Q: The target is Elongator complex protein 5 from Agaricineae: MILPPFNLPEGIILLITDELGAPGKFLLHRALAQQLKADKTAIILSVSESLARWKALATKSNLNLEQRLNKGSLTFIDALNHIQPNFESPNQALGLDIIFEQIRSRLDQSTDESPLVILDDLASLEWMGFPTISLTRFLRALRALCLKKNATLIILQHILNPEDPQELLRNMLQISTYHLEVRPLSSGRSGTVSGEVALHLGFSAPPNPVKLIPRSAALQYRLTDTGPEFFAKGTSEVVL

The starting minibinder is: GDEDDFDDFFDDDSDDDDLKRLRKRFQKKYKSLRKKFKKLRKKSESGNKDNDEFRRLAEKFRRYQEEFEEAAEEFLERN

The two are predicted to dock like this:
Amino acid sequence: MILPPFNLPEGIILLITDELGAPGKFLLHRALAQQLKADKTAIILSVSESLARWKALATKSNLNLEQRLNKGSLTFIDALNHIQPNFESPNQALGLDIIFEQIRSRLDQSTDESPLVILDDLASLEWMGFPTISLTRFLRALRALCLKKNATLIILQHILNPEDPQELLRNMLQISTYHLEVRPLSSGRSGTVSGEVALHLGFSAPPNPVKLIPRSAALQYRLTDTGPEFFAKGTSEVVL
Amino acid sequence: GDEDDFDDFFDDDSDDDDLKRLRKRFQKKYKSLRKKFKKLRKKSESGNKDNDEFRRLAEKFRRYQEEFEEAAEEFLERN
Repeated sequence: MILPPFNLPEGIILLITDELGAPGKFLLHRALAQQLKADKTAIILSVSESLARWKALATKSNLNLEQRLNKGSLTFIDALNHIQPNFESPNQALGLDIIFEQIRSRLDQSTDESPLVILDDLASLEWMGFPTISLTRFLRALRALCLKKNATLIILQHILNPEDPQELLRNMLQISTYHLEVRPLSSGRSGTVSGEVALHLGFSAPPNPVKLIPRSAALQYRLTDTGPEFFAKGTSEVVL
Repeated sequence: GDEDDFDDFFDDDSDDDDLKRLRKRFQKKYKSLRKKFKKLRKKSESGNKDNDEFRRLAEKFRRYQEEFEEAAEEFLERN
């Protein structure tokens, strides 16, 4: 089970969407901390953030990423190290085949039943103008690999312009099992509340899904120095 | 938005005005970088590839995202 209080099953394809006013990265760090503290395999493919940024944020949850990198339980792949400015063909690599083989090789070496793969995020590459077809092919291949290896795939998708959503978002929704929607409060700020989270089906949802959380009952959260605290709308009681 | 029940759905969000300005500032920065990526891509299509400039712009894009996330977190923590 991953991401309390949502308690999602392992081995799923989880899409997390956020907006500029309600960053969702804290959910990635919550899942990462749970995985690494259980001494399980985690792989991060980062487009949006540097390793230094990931390390700094992980310190807030008492997680030493450098130690986990040295042990080999964490693998960090910086997508920007592999990017090339070749836009002449939709199938031409951004280094995506090299990245895919690194992930596949690491999963092949894992003896864990439930490895974790985090992708943050391919939408930034689409925004930069890289071909959607190439990114979609990579995403579908990564999904197939993760399902085959019983790995959990968590994809964070930043919605930079909600009035003009990116084409890749629709493709991500089609392949996902579940969708965590992080949004700013509809009324703006309310005391120390940072935002709200809803849980929806992905288009690939199983026949017996977990209990969903509609927007009307979205959990509110507060970001603290030690991590997120969740609570039901209209209460201050923390939901675990 | 004051104490009128009907208007409560659309309360005055003056505290959110600063967050909206922060979003708009970073969206403007992102749009500026997108134009530079577009120009660089045109040069690459004509055979004039500049991998170093592309990498430099991509790193700047990443730094803008990091700065925005930090600023948003600090803003939310203070209020």

A: All structures and binding effects here are computed, and would need experiments to confirm them.

Q: What does the first trial, Gln65Thr with Glu66Asn, do?

A: In the binder's second helix, Gln65 rests against the target's Ser48, while Glu66 hydrogen-bonds to Ser50 and touches Arg53. Predicted binding is reduced, with no reliable placement of the binder. The shorter side chains may fall short of these partners, but their effects cannot be separated.

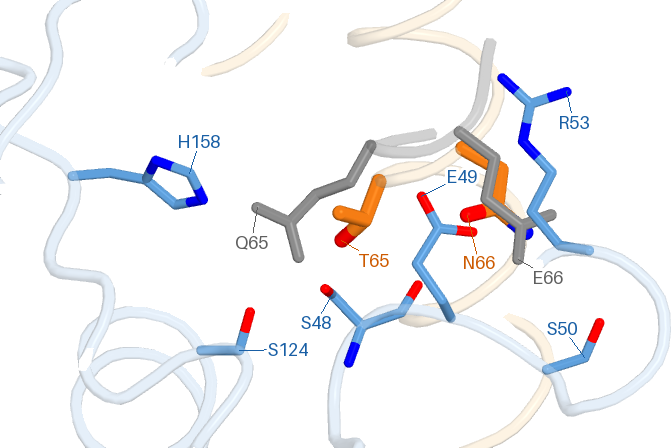
Gln65Thr and Glu66Asn near Ser48, Ser50 and Arg53, with old side chains gray, new ones orange and target residues blue. Only one of the repeated predictions is pictured each time, with dashes for its possible hydrogen bonds; a bond that most other predictions lack is treated as absent in the text.

Q: What about Arg34Gln with Arg62Lys?

A: Arg34, in the first helix, touches the target's Trp127. Arg62 hydrogen-bonds to the target backbone at Ser46 and Val47 and forms a salt bridge with Asp78. The pair reduces predicted binding and leaves the pose uncertain. Lysine keeps the charge but may not reproduce arginine's spread of hydrogen bonds; Gln34 could also contribute.

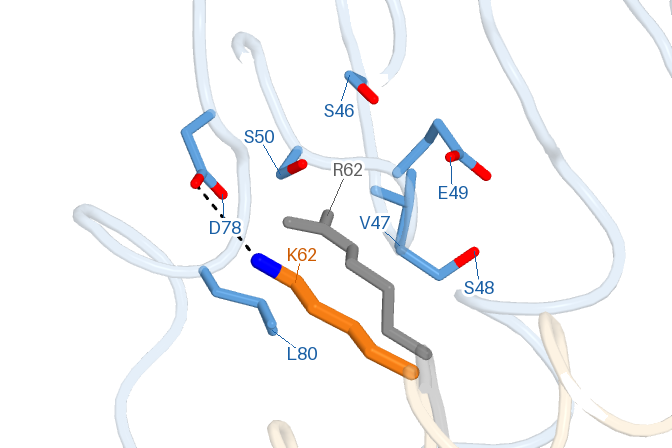
Arg62Lys near the target's Ser46, Val47 and Asp78.

Q: And Arg23Lys with Arg62Glu?

A: Arg23, in the first helix, lies against the target's Leu20 and Gly21, and Arg62 holds the network around Asp78. Predicted binding is reduced, and no dependable pose emerges. Placing an acid beside Asp78 is a plausible cause, though this trial does not isolate it.

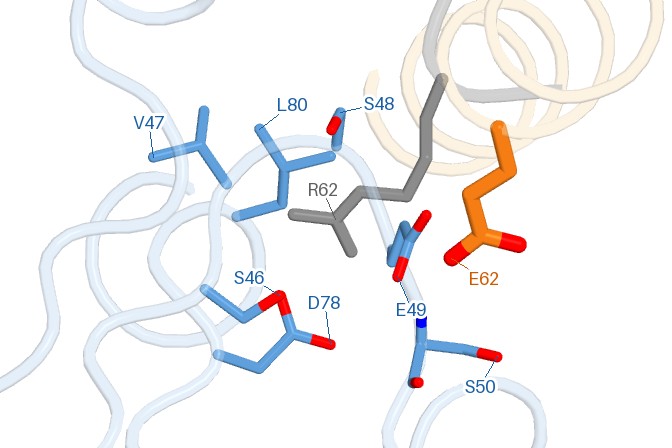
Arg62Glu beside the target's Ser46, Val47 and Asp78.

Q: How does Arg41Tyr fare?

A: Arg41, in the first helix, hydrogen-bonds to the backbone of the target's Gly129. The swap reduces predicted binding, with no trustworthy placement. A stiff ring may suit this loop less than a flexible hydrogen-bond donor.

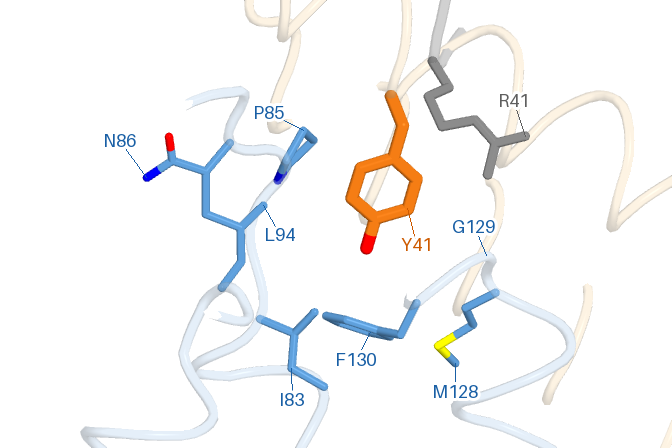
Arg41Tyr near the target's Met128, Gly129 and Phe130.

Q: What happens with Phe37Leu and Gln65His?

A: Phe37, in the first helix, sits against the target's Met128, and Gln65 meets Ser48. Predicted binding is reduced and the pose is unsettled. Either a smaller hydrophobic surface at 37 or a less adaptable ring at 65 could be responsible.

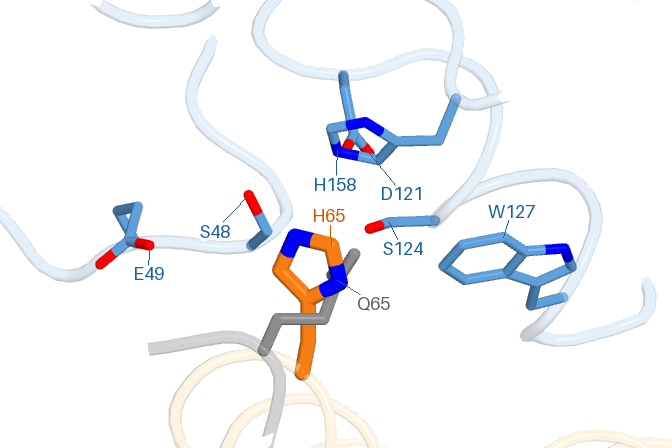
Gln65His near the target's Ser48, Ser124 and His158.

Q: And Phe37Ile with Glu73Asp?

A: Phe37 covers the target's Met128, while Glu73, in the second helix, forms salt bridges with Arg53 and Lys60. Together the swaps reduce predicted binding, leaving no reliable pose. Both preserve general chemistry but shorten the side chain, so reach may matter.

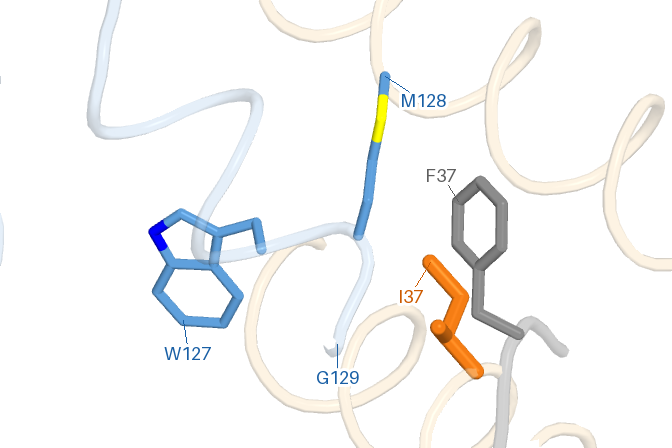
Phe37Ile near the target's Trp127, Met128 and Gly129.

Q: What does Arg62Glu do alone?

A: Besides its backbone bonds and Asp78 salt bridge, Arg62 lies along the target's Ser48, Glu49, Ser50 and Leu80. Predicted binding is reduced, with no credible pose, so this swap needs no partner to do harm. Glutamate cannot donate those hydrogen bonds and probably repels the nearby acids.

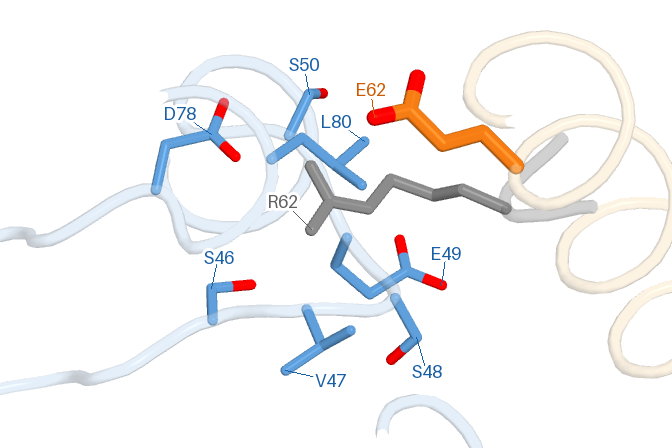
Arg62Glu with the target's Glu49, Asp78 and Leu80.

Q: What about Leu76Lys?

A: Leu76, late in the second helix, touches the target's Ser194. With lysine, predicted binding is reduced and placement is uncertain. A charge may be unwelcome there, particularly near the target's Arg189.

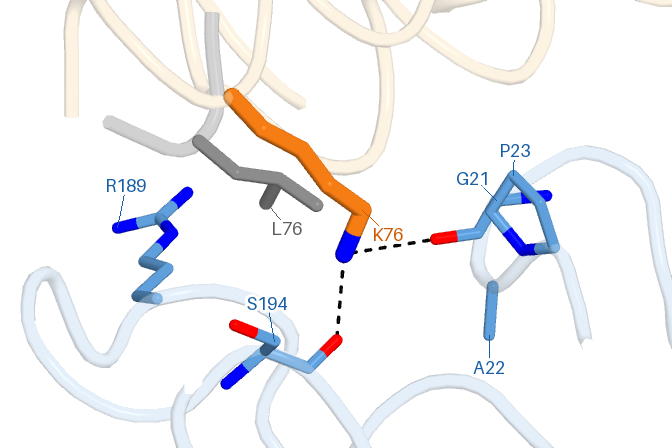
Leu76Lys near the target's Pro23, Arg189 and Ser194.

Q: And Phe37Leu by itself?

A: Phe37's partner is the target's Met128. This single swap reduces predicted binding and yields no settled pose. Leucine is also hydrophobic, which suggests that the ring's size or flat face matters against methionine.

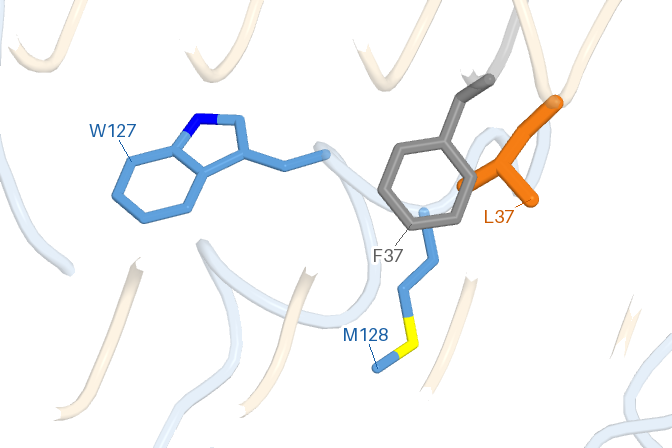
Phe37Leu beside the target's Trp127 and Met128.

Q: How about Gln65Ile with Leu76Ala?

A: The original residues touch the target's Ser48 and Ser194, respectively. Predicted binding is reduced, again without a dependable pose. Losing a polar group at 65 or bulk at 76 could explain it. The starting design remains the baseline.

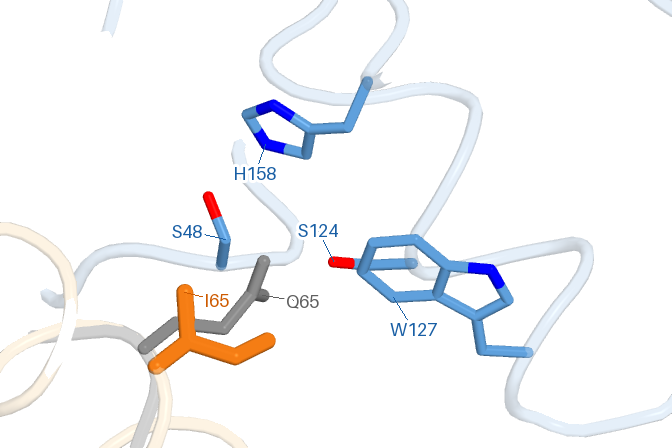
Gln65Ile near the target's Ser48, Ser124 and His158.

Q: What follows from Leu33Ile with Glu59Arg?

A: Leu33, in the first helix, has no consistent target contact, and Glu59, in the second, only grazes the target's Leu80. Predicted binding is improved, and this becomes the baseline. Arg59 rests on Leu80 and hydrogen-bonds to Asn81, while the binder's Phe26 gains contact with Leu20. Ile33 still has no regular partner. Arginine's reach may help, but neither swap is tested alone.

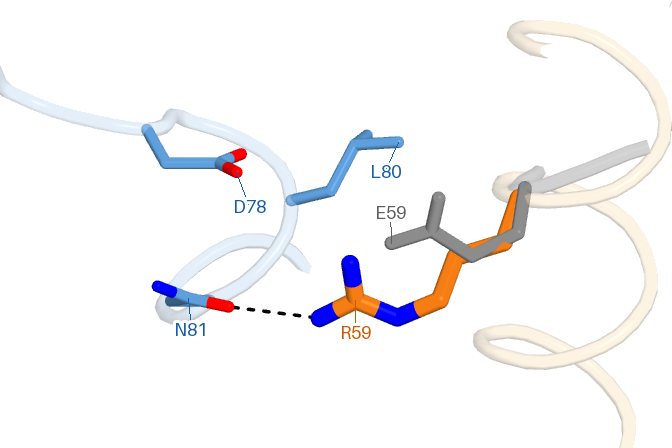
Glu59Arg near the target's Asp78, Leu80 and Asn81.

Q: What does Phe37Leu do on this baseline?

A: Phe37 still meets the target's Met128. Predicted binding is sharply reduced, and no reliable pose remains. The two retained swaps apparently cannot compensate for losing the ring.

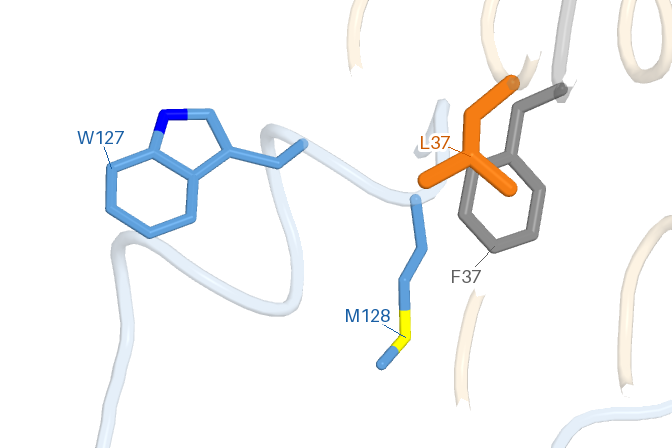
Phe37Leu next to the target's Trp127 and Met128.

Q: And Phe68Tyr?

A: Phe68, in the second helix, lies against the target's Leu20. The swap greatly improves predicted binding and joins the baseline. Tyr68 keeps that contact and adds a hydrogen bond to Leu20's backbone, while the binder's Leu76 gains contact with Leu223. The hydroxyl probably secures the loop without sacrificing the ring's packing.

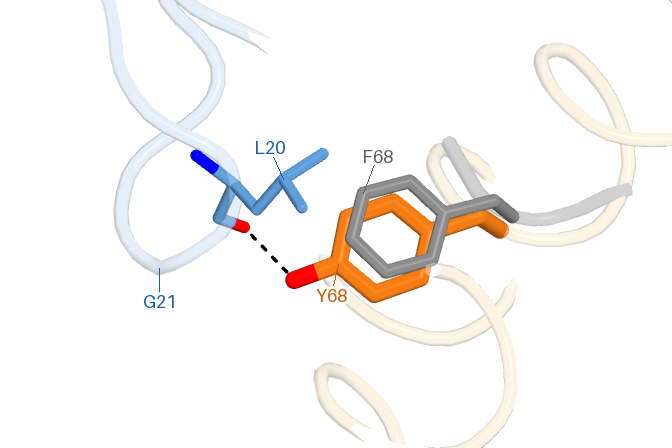
Phe68Tyr beside the target's Leu20 and Gly21.

Q: What about Arg34Leu with Ser44Ile?

A: In this baseline, Arg34 touches the target's Trp127 and forms a salt bridge with Asp164. Ser44, further along the first helix, meets Phe87. Predicted binding is greatly reduced. Leu34 keeps Trp127 but loses the salt bridge, Ile44 touches both Pro85 and Phe87, and the binder's Phe61 loses Ser124. The missing charge pair may outweigh the extra packing, though either swap could be responsible.

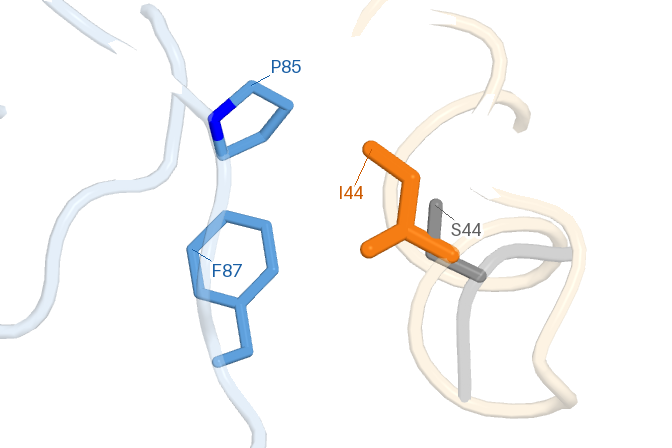
Ser44Ile near the target's Pro85 and Phe87.

Q: And Arg23Ala with Phe37Asn?

A: Arg23 now touches the target's Leu20, and Phe37 covers Met128. Predicted binding is reduced by a wide margin. Ala23 retains Leu20, but Asn37 only brushes Trp127, Met128 and Gly129. Despite some new contacts elsewhere, the binder's Phe61 loses Met128, Arg62 loses Ser50, and Tyr68 loses its backbone bond. Given the Phe37Leu trials, removing the ring is the likelier cause.

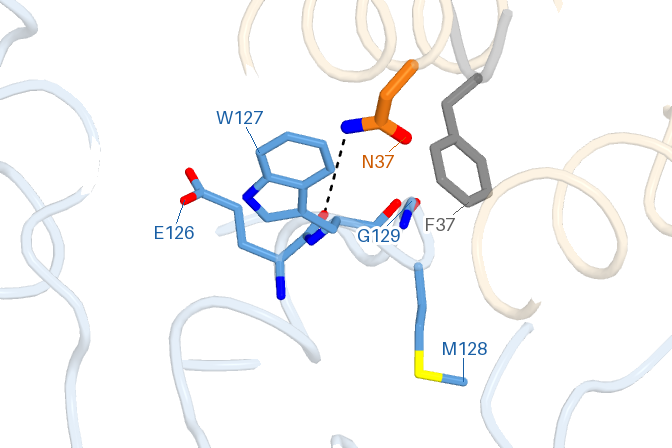
Phe37Asn near the target's Trp127, Met128 and Gly129.

Q: How do Arg23Glu and Tyr30Phe fare?

A: Arg23 rests on the target's Leu20, and Tyr30, also in the first helix, lies against Leu20, Trp127 and Leu160. The pair improves predicted binding and is kept. Glu23 touches Leu20 and Gly21, while Phe30 retains all of tyrosine's partners. Dropping a hydroxyl may suit this hydrophobic patch, but the similar contacts do not clearly explain the gain or show which swap supplies it.

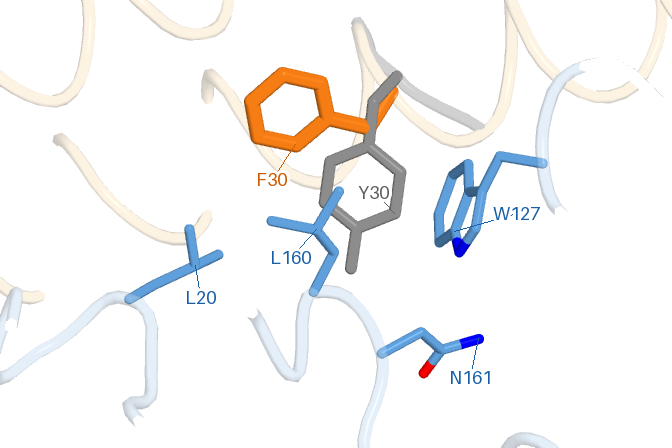
Tyr30Phe among the target's Leu20, Trp127 and Leu160.

Q: Which design is best overall?

A: The one carrying Arg23Glu, Tyr30Phe, Leu33Ile, Glu59Arg and Phe68Tyr. Its predicted binding is greatly improved over the start, and its modelled interface is confident.

Its sequence is: GDEDDFDDFFDDDSDDDDLKRLEKRFQKKFKSIRKKFKKLRKKSESGNKDNDEFRRLARKFRRYQEEYEEAAEEFLERN

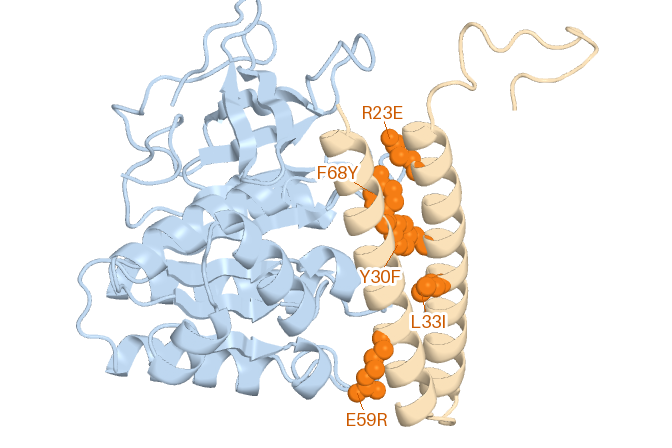
The final complex, with the target pale blue, the binder pale orange and side chains differing from the start as orange spheres.

Q: What does this target want from a binder?

A: The predictions favor aromatic rings against the target's Leu20, Trp127, Met128 and Leu160, supplied by the binder's Phe30, Phe37, Phe61 and Tyr68. Single swaps support phenylalanine at 37 and tyrosine at 68, whose hydroxyl reaches Leu20's backbone. They also favor keeping Arg41, Leu76 and Arg62, which pairs with the target's Asp78 and bonds to nearby backbone.

Evidence from paired swaps is less direct, but favors Arg34 facing the target's Asp164, Gln65 by Ser48 and Ser124, and Glu66 and Glu73 near Arg53. Arg59 arrives with an improvement, although its contacts do not persist in the final model.

The predictions argue against a smaller residue at 37, an acid at 62, tyrosine at 41 and lysine at 76. Even a chemically similar replacement can fall short when it lacks the original's shape.